Biochemist: How does a small helical binder cover exposed hydrophobic side chains on a sheet while accommodating the charges around them? That is the problem on our target, a gamma-glutamylcyclotransferase AIG2-like domain-containing protein from Paenibacillaceae.

The target sequence is: MLDEPPYIRVFIYGSLLPGLSNHHVVAPHLQSIVPGTIAGTLVDFGPYPGLFRTGDLRSAGTVRGCWIEVTRIGLQKMDELEGFAGIEEENDYERVWVRDSNHPKMQGWVYVWRDNRGYPVVRGNYWPDYFAAK

The starting 75-residue minibinder is: QSEYDEELTEEEIKEVKEVLEENAEEVRKIYKKYKNGEISDDRFETLIARIFFNALGILKNRPPPLELVKEFAEQ

Co-folded model of the target and the binder:
């Protein structure tokens, strides 16, 4: 019987990425990090982006980011940063299951936002490039 | 998806079925919404993945074969 669960795969696309303001939250808990893409739209919330995935993903662009594998503690720290309460109906954001646009066997969780609040759409598809040029 | 079917061991399939049985009411509620067109394919997969993550973790970081879930819910 296994005593320890596997590492948890998450797609990150914003301030958690290497070199950005919140990478330190996940860095101690990382087991792997590789580039990837998923379908969706980035929105500029200021210091960090939001990701929106509609039911009609054929018209959505792609978002560049990274797949990470983290410990359970790492996921808990990410949940705290994102404010995730685990109750879908009461959150403006949630963890959903997603697959890489080019490598469908690469799959895992991503934080998405349900309430747009009219924030600007990110021009381009890679937050670090956009944020650096702001 | 062939990856889900081909890579699960008999023990892993048994574990999937045990989680489905333990969560039967919620699984059947989710499936009813899916079958009625109230939720998308992506939403269905997300909700099932959440049940399995909360129960015993996702087998190799993926949801169970959705055909097993659908067959269970049809009972």
């Amino acid at each position: 019987m296994l005593d320890e669960p596997p590492y948890i795969r998450v797609f990150i696309y914003g301030s958690l990425l290497p070199g950005l303001s919140n990478h330190h939250v996940v860095a101690p808990h990382l087991q792997s990090i590789v580039p990837g893409t998923i379908a969706g739209t980035l929105v500029d919330f200021g210091p960090y982006p939001g990701l929106f995935r509609t039911g009609d993903l054929r018209s959505a662009g792609t978002v560049r980011g990274c797949w990470i594998e983290v410990t359970r503690i790492g996921l808990q720290k990410m949940d705290e940063l994102e404010g995730f309460a685990g109750i879908e109906e009461e959150n403006d954001y949630e963890r959903v299951w997603v697959r890489d646009s080019n490598h469908p066997k690469m799959q895992g969780w991503v934080y998405v936002w349900r309430d747009n609040r009219g924030y600007p759409v990110v021009r381009g598809n890679y937050w670090p490039d956009y944020f650096a040029a702001k | 998806q062939s990856e889900y079917d081909e890579e699960l061991t008999e023990e892993e399939i048994k574990e999937v079925k045990e989680v489905l049985e333990e969560n039967a009411e919620e699984v059947r509620k989710i499936y009813k919404k899916y079958k009625n067109g109230e939720i998308s394919d992506d939403r269905f997969e997300t909700l099932i993945a959440r049940i399995f993550f909360n129960a015993l973790g996702i087998l190799k970081n993926r949801p169970p074969p959705l055909e097993l879930v659908k067959e269970f819910a049809e009972q």

Structural biologist: All structures and binding outcomes here are predictions, with no measurements behind them. Initially, the binder's second helix lays Thr46, Ala49 and Phe53 across the target's Val96, Trp97, Trp109, Ile8 and Leu75, flanked by salt bridges. Mutations are in the binder, and each mutant is compared with its parent, the best design so far.

Biochemist: What do p.Tyr4Arg, p.Glu45Arg and p.Thr46Ile do?

Structural biologist: Tyr4 grazes target Arg99, Glu45 pairs with it and touches Trp97, and Thr46 contacts Val96 and hydrogen-bonds to Trp97's backbone. The mutant is predicted to bind far worse, with no reliable placement. Charge repulsion and a lost hydroxyl may contribute.

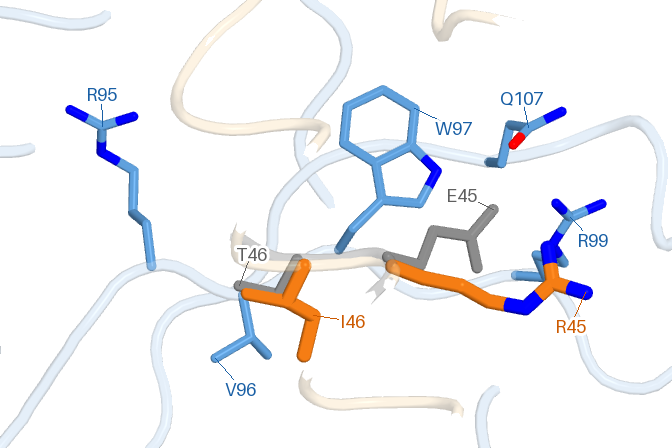
Mutations p.Thr46Ile and p.Glu45Arg are overlaid on the parent's pose, old side chains gray, new ones orange, and target residues including Trp97 and Arg99 blue. The close-ups each come from a single predicted structure, whose polar contacts are dashed; the text counts only contacts that most of the models share.

Biochemist: And p.Asp5Tyr with p.Arg62Leu?

Structural biologist: Loop residue Asp5 has no steady partner; Arg62, in helix three, rests against target Gln107. The pair is computed to be favorable and becomes the parent. Leu62 brushes target Trp97 and binder Pro64 packs there, although Asn61 loses its hydrogen bond to target Arg9's backbone. Leucine may suit this aromatic neighborhood better.

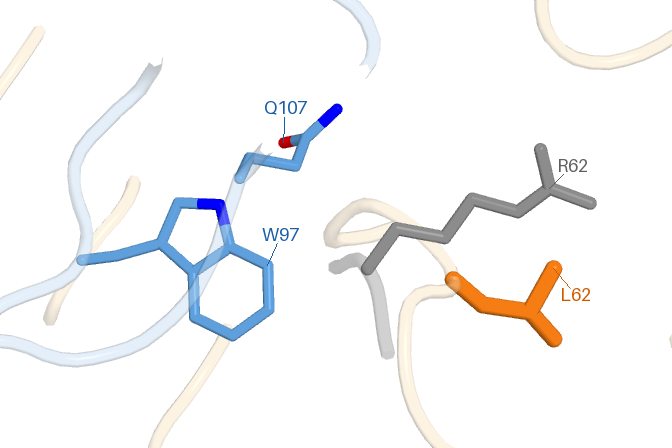
Mutation p.Arg62Leu appears with target Trp97 and Gln107.

Biochemist: What about p.Glu45Thr and p.Phe53Val?

Structural biologist: Glu45 meets target Trp97 and Arg99, while Phe53 nestles among Ile8, Leu75 and Trp109. Predicted binding is far worse, and no convincing complex forms. Losing either the charge or the ring could be responsible.

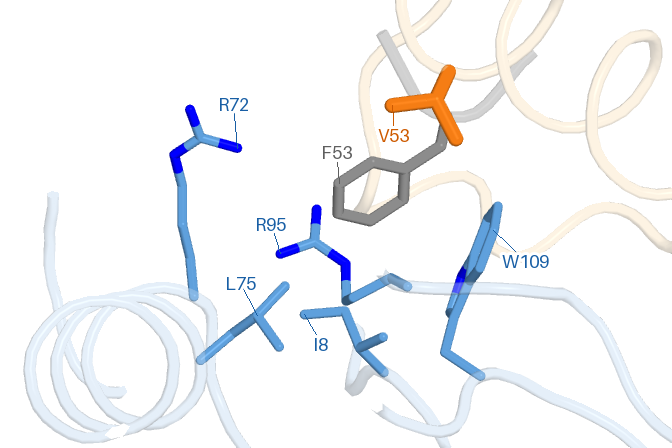
Mutation p.Phe53Val is shown with target Ile8, Leu75 and Trp109.

Biochemist: Suppose p.Phe53Val comes with p.Leu62Val instead?

Structural biologist: Phe53 has those same partners, and Leu62 skims target Trp97. This is computed to be strongly unfavorable, again without a dependable pose. Suspicion falls on the shared mutation, since valine may be too short to span the patch.

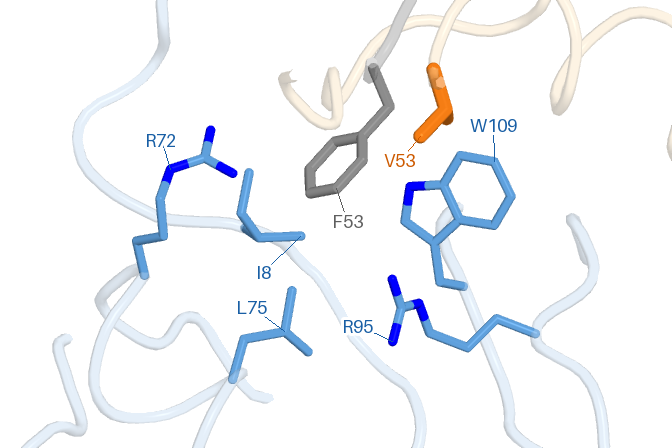
Target Ile8, Leu75 and Trp109 accompany p.Phe53Val.

Biochemist: How do p.Leu56Gly and p.Gly57Ser fare?

Structural biologist: Where helix two ends, Leu56 lacks steady contact and Gly57 grazes target Pro6 and Arg72. Predicted binding is essentially unchanged, so the parent stays. Gly56 brushes Arg72, Ser57 is free, and binder Asn61 regains its hydrogen bond. Neither position seems to contribute much here.

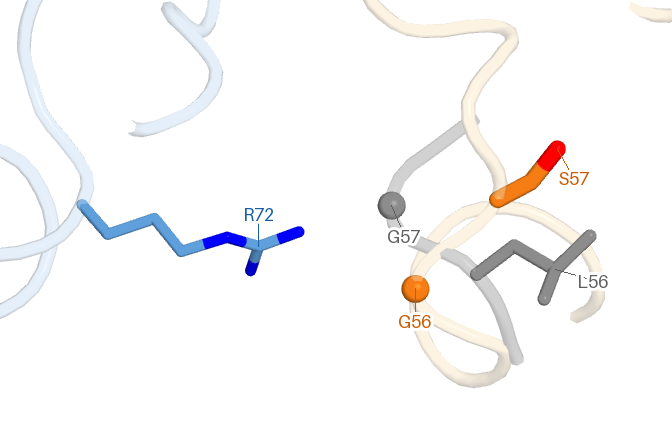
Mutations p.Gly57Ser and p.Leu56Gly appear with target Arg72.

Biochemist: And p.Glu45Tyr plus p.Leu47Arg?

Structural biologist: Glu45 contacts target Trp97 and Arg99; nearby Leu47 has no regular partner. The mutant is predicted to bind much worse and cannot be placed confidently. Each Glu45 replacement removes the acid, suggesting its salt bridge matters, though none comes alone.

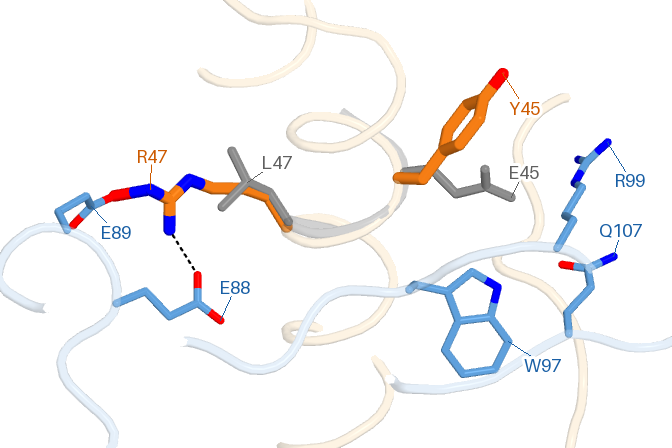
Mutations p.Glu45Tyr and p.Leu47Arg are drawn with target Glu88, Trp97 and Arg99.

Biochemist: What happens with p.Leu47His, p.Lys60Trp and p.Pro64Trp?

Structural biologist: Leu47 is off the interface, Lys60 grazes target Pro6, and Pro64 lies against Trp97. The combination is computed to be unfavorable. No replacement makes steady contact, and the binder shifts, separating Glu45 from target Trp97 and Phe53 from Ile8 and Leu75. The added bulk may disturb central packing.

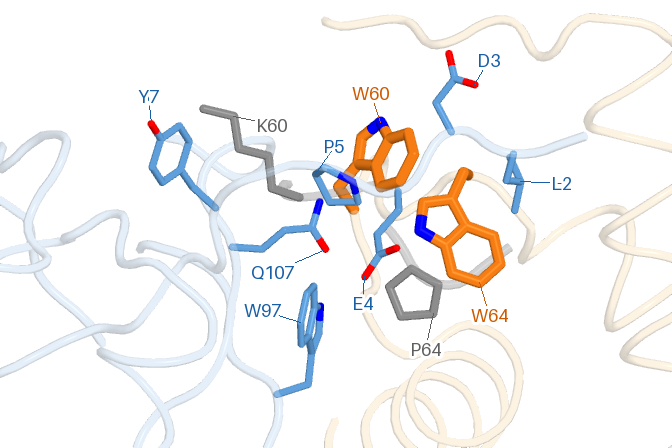
Mutations p.Lys60Trp and p.Pro64Trp appear with target Tyr7, Trp97 and Gln107.

Biochemist: What about p.Gln1Leu, p.Leu59Ile and p.Pro63Asp?

Structural biologist: Loop residues Gln1 and Leu59 lack steady contacts; Pro63, in helix three, skims target Trp97 and Gln107. This mutant is predicted to bind better and becomes the parent. Leu1 stays free and Ile59 brushes target Pro6. Asp63 pairs with target Arg9 and both packs against and hydrogen-bonds to Gln107, plausibly contributing to the gain.

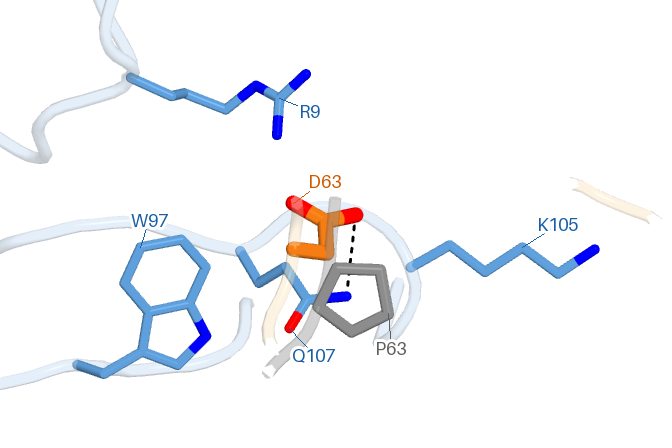
Mutation p.Pro63Asp is shown with target Arg9 and Gln107.

Biochemist: And p.Arg50Gln, p.Phe53Tyr and p.Asp63Ser?

Structural biologist: Arg50 pairs with target Glu94, bonds to Arg95's backbone and touches Trp109. Phe53 covers the hydrophobic patch, and Asp63 holds target Arg9 and Gln107. Computed binding is far worse. In a shifted pose, both salt bridges vanish, although Gln50 keeps the other contacts. Tyr53 loses target Ile8, perhaps because its hydroxyl fits poorly.

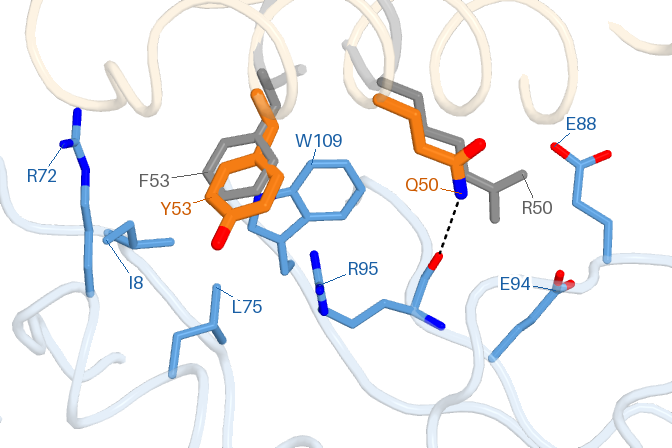
Mutations p.Phe53Tyr and p.Arg50Gln appear with target Ile8, Glu94 and Trp109.

Biochemist: How about p.Thr46Phe, p.Ala49Ile and p.Asn61Ile?

Structural biologist: Thr46 meets target Val96 and Trp97's backbone, Ala49 sits against Trp97 and Trp109, and Asn61 skims Pro6 through Arg9. These mutations are computed to be very unfavorable, leaving the pose uncertain. Larger side chains probably crowd the helix off the sheet.

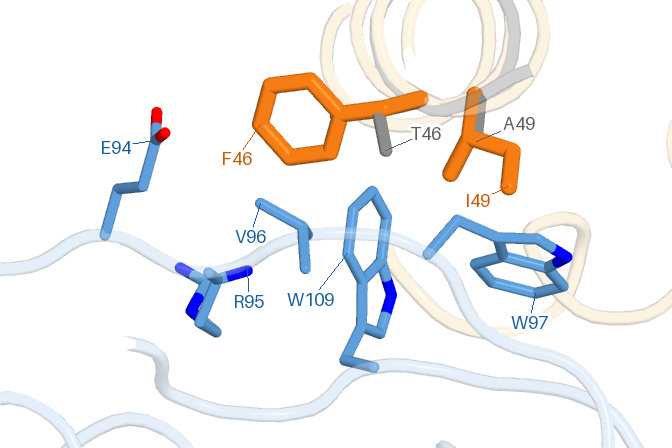
Mutations p.Thr46Phe and p.Ala49Ile are overlaid on the parent's pose beside target Val96, Trp97 and Trp109.

Biochemist: What follows from p.Thr46Ile, p.Phe53Ile and p.Leu66Ala?

Structural biologist: Thr46 and Phe53 hold their central contacts, while Leu66 grazes target Arg99. Binding is predicted to be much worse, with no trustworthy arrangement. Isoleucine supplies neither a hydroxyl nor a flat ring, so hydrophobicity alone seems insufficient.

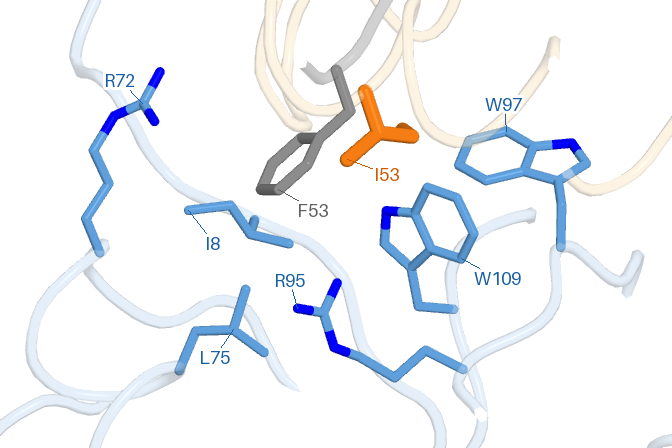
Mutation p.Phe53Ile appears with target Ile8, Leu75 and Trp109.

Biochemist: And p.Val27Ile with p.Pro64Glu?

Structural biologist: Val27, in helix one, has no steady target contact; Pro64 touches target Trp97. The pair is computed to be favorable and is carried forward. Neither new residue engages the target, so local contacts don't explain it. A shifted pose may help: binder Tyr4, Tyr5 and Ile58 gain packing on target Met106, Lys105 and Pro6, respectively. Asp63 leaves target Arg9 and Gln107 for Arg99.

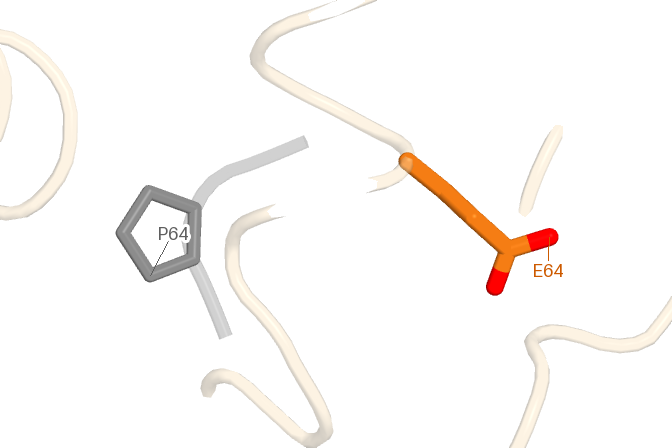
Mutation p.Pro64Glu is shown with the old binder overlaid on the new pose and no target residue close enough to draw.

Biochemist: What do p.Ala49Ile, p.Phe53Leu and p.Asp63Glu do?

Structural biologist: Ala49 abuts target Trp97 and Trp109, Phe53 covers its patch, and Asp63 pairs with Arg99. The mutant is predicted to bind far worse, and its placement is unresolved. Charge and nonpolar character are preserved, which points toward shape.

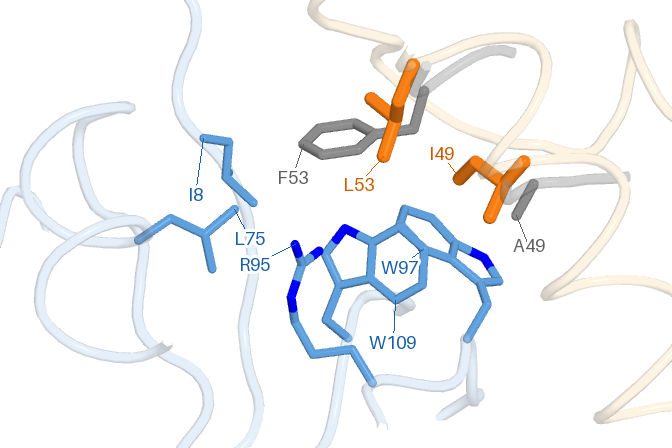
Mutations p.Phe53Leu and p.Ala49Ile appear with target Leu75, Trp97 and Trp109.

Biochemist: How do p.Asp42Ser, p.Gly57Gln and p.Leu62Asp fare?

Structural biologist: Asp42 pairs with target Arg53, and Gly57's backbone bonds to Arg72. Leu62 now packs against target Trp97, its backbone bonding to Gln107. The set is computed to be strongly unfavorable. The binder moves: Ser42 only grazes target Arg53 and Trp97, Asp62 grazes Lys105, and Gln57 replaces binder Ile58 against target Pro6. Several losses probably add up.

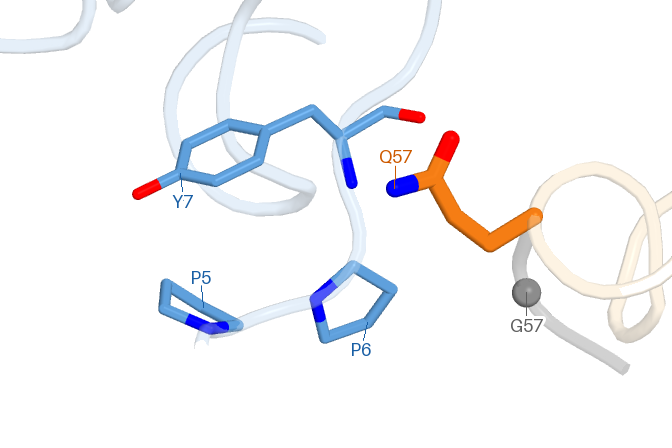
Mutation p.Gly57Gln appears near target Pro5, Pro6 and Tyr7, with the old binder overlaid on the new pose.

Biochemist: What about p.Ile59Phe and p.Lys60Gln?

Structural biologist: In this loop, Ile59 now rests on target Trp97 and Lys60 brushes Arg9. Predicted binding is worse. Gln60 gains hydrogen bonds to target Tyr7, Arg9 and Glu69, but Phe59 scarcely reaches Trp97. The polar gains may not repay the lost packing.

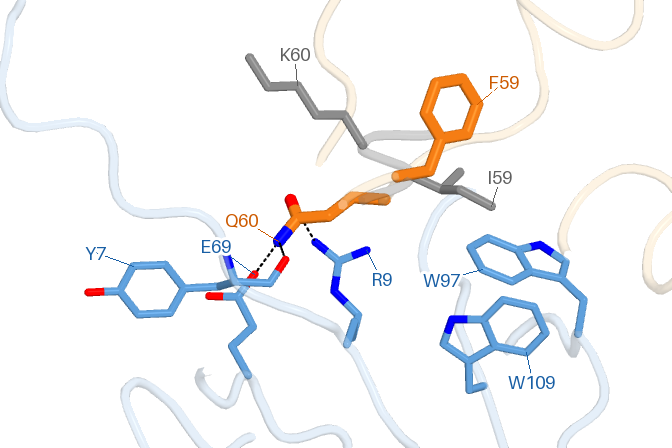
Mutations p.Lys60Gln and p.Ile59Phe are drawn with target Tyr7, Arg9, Glu69 and Trp97.

Biochemist: And p.Leu1Gln, p.Leu62Gln and p.Asp63Ala?

Structural biologist: Leu1 now touches target His103, Leu62 engages Trp97 and Gln107, and Asp63 pairs with Arg99. This mutant is predicted to bind much worse. Gln1 disengages, while Gln62 and Ala63 merely skim target Gln107. New packing of Asn61 against target Arg9 apparently cannot replace the lost hydrophobic and ionic contacts.

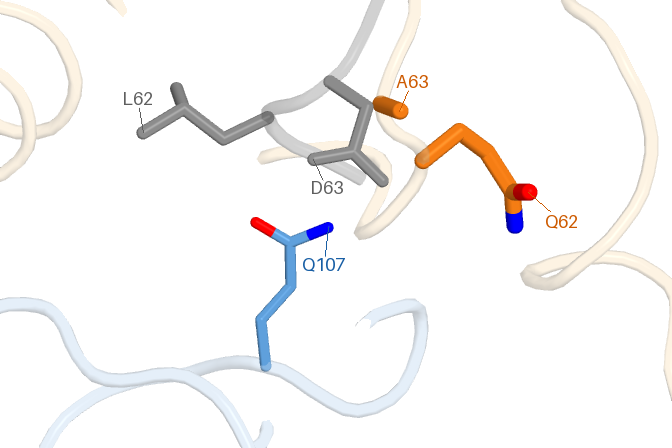
Mutations p.Leu62Gln and p.Asp63Ala appear beside target Gln107, with the old binder overlaid on the new pose.

Biochemist: Which design is best, and what does this target want?

Structural biologist: The best carries p.Gln1Leu, p.Asp5Tyr, p.Val27Ile, p.Leu59Ile, p.Arg62Leu, p.Pro63Asp and p.Pro64Glu. It is predicted to bind far better than the start, with a confidently modelled interface.

Its sequence is: LSEYYEELTEEEIKEVKEVLEENAEEIRKIYKKYKNGEISDDRFETLIARIFFNALGIIKNLDEPLELVKEFAEQ

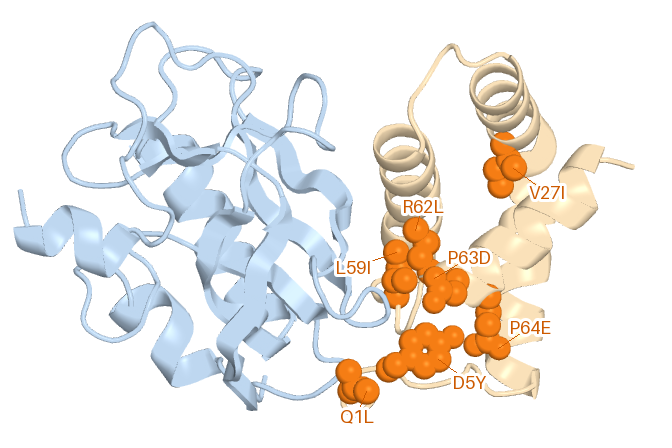
The final complex shows the target pale blue, the binder pale orange, and side chains differing from the start as orange spheres.

Structural biologist: The predictions favor a closely fitted binder core: Thr46 bonding to the sheet's backbone, small Ala49 against the tryptophans, and Phe53 on the hydrophobic patch. Aliphatic Ile59 and Leu62 cover target Trp97. Around them, binder Asp42 meets target Arg53, Glu45 and Asp63 meet target Arg99, and Arg43 and Arg50 meet target Glu94. Because mutations come in groups, individual roles remain inferences. Still, the predictions argue against removing those charges, enlarging positions 46 and 49, replacing Phe53, or trading packing on target Trp97 for peripheral hydrogen bonds.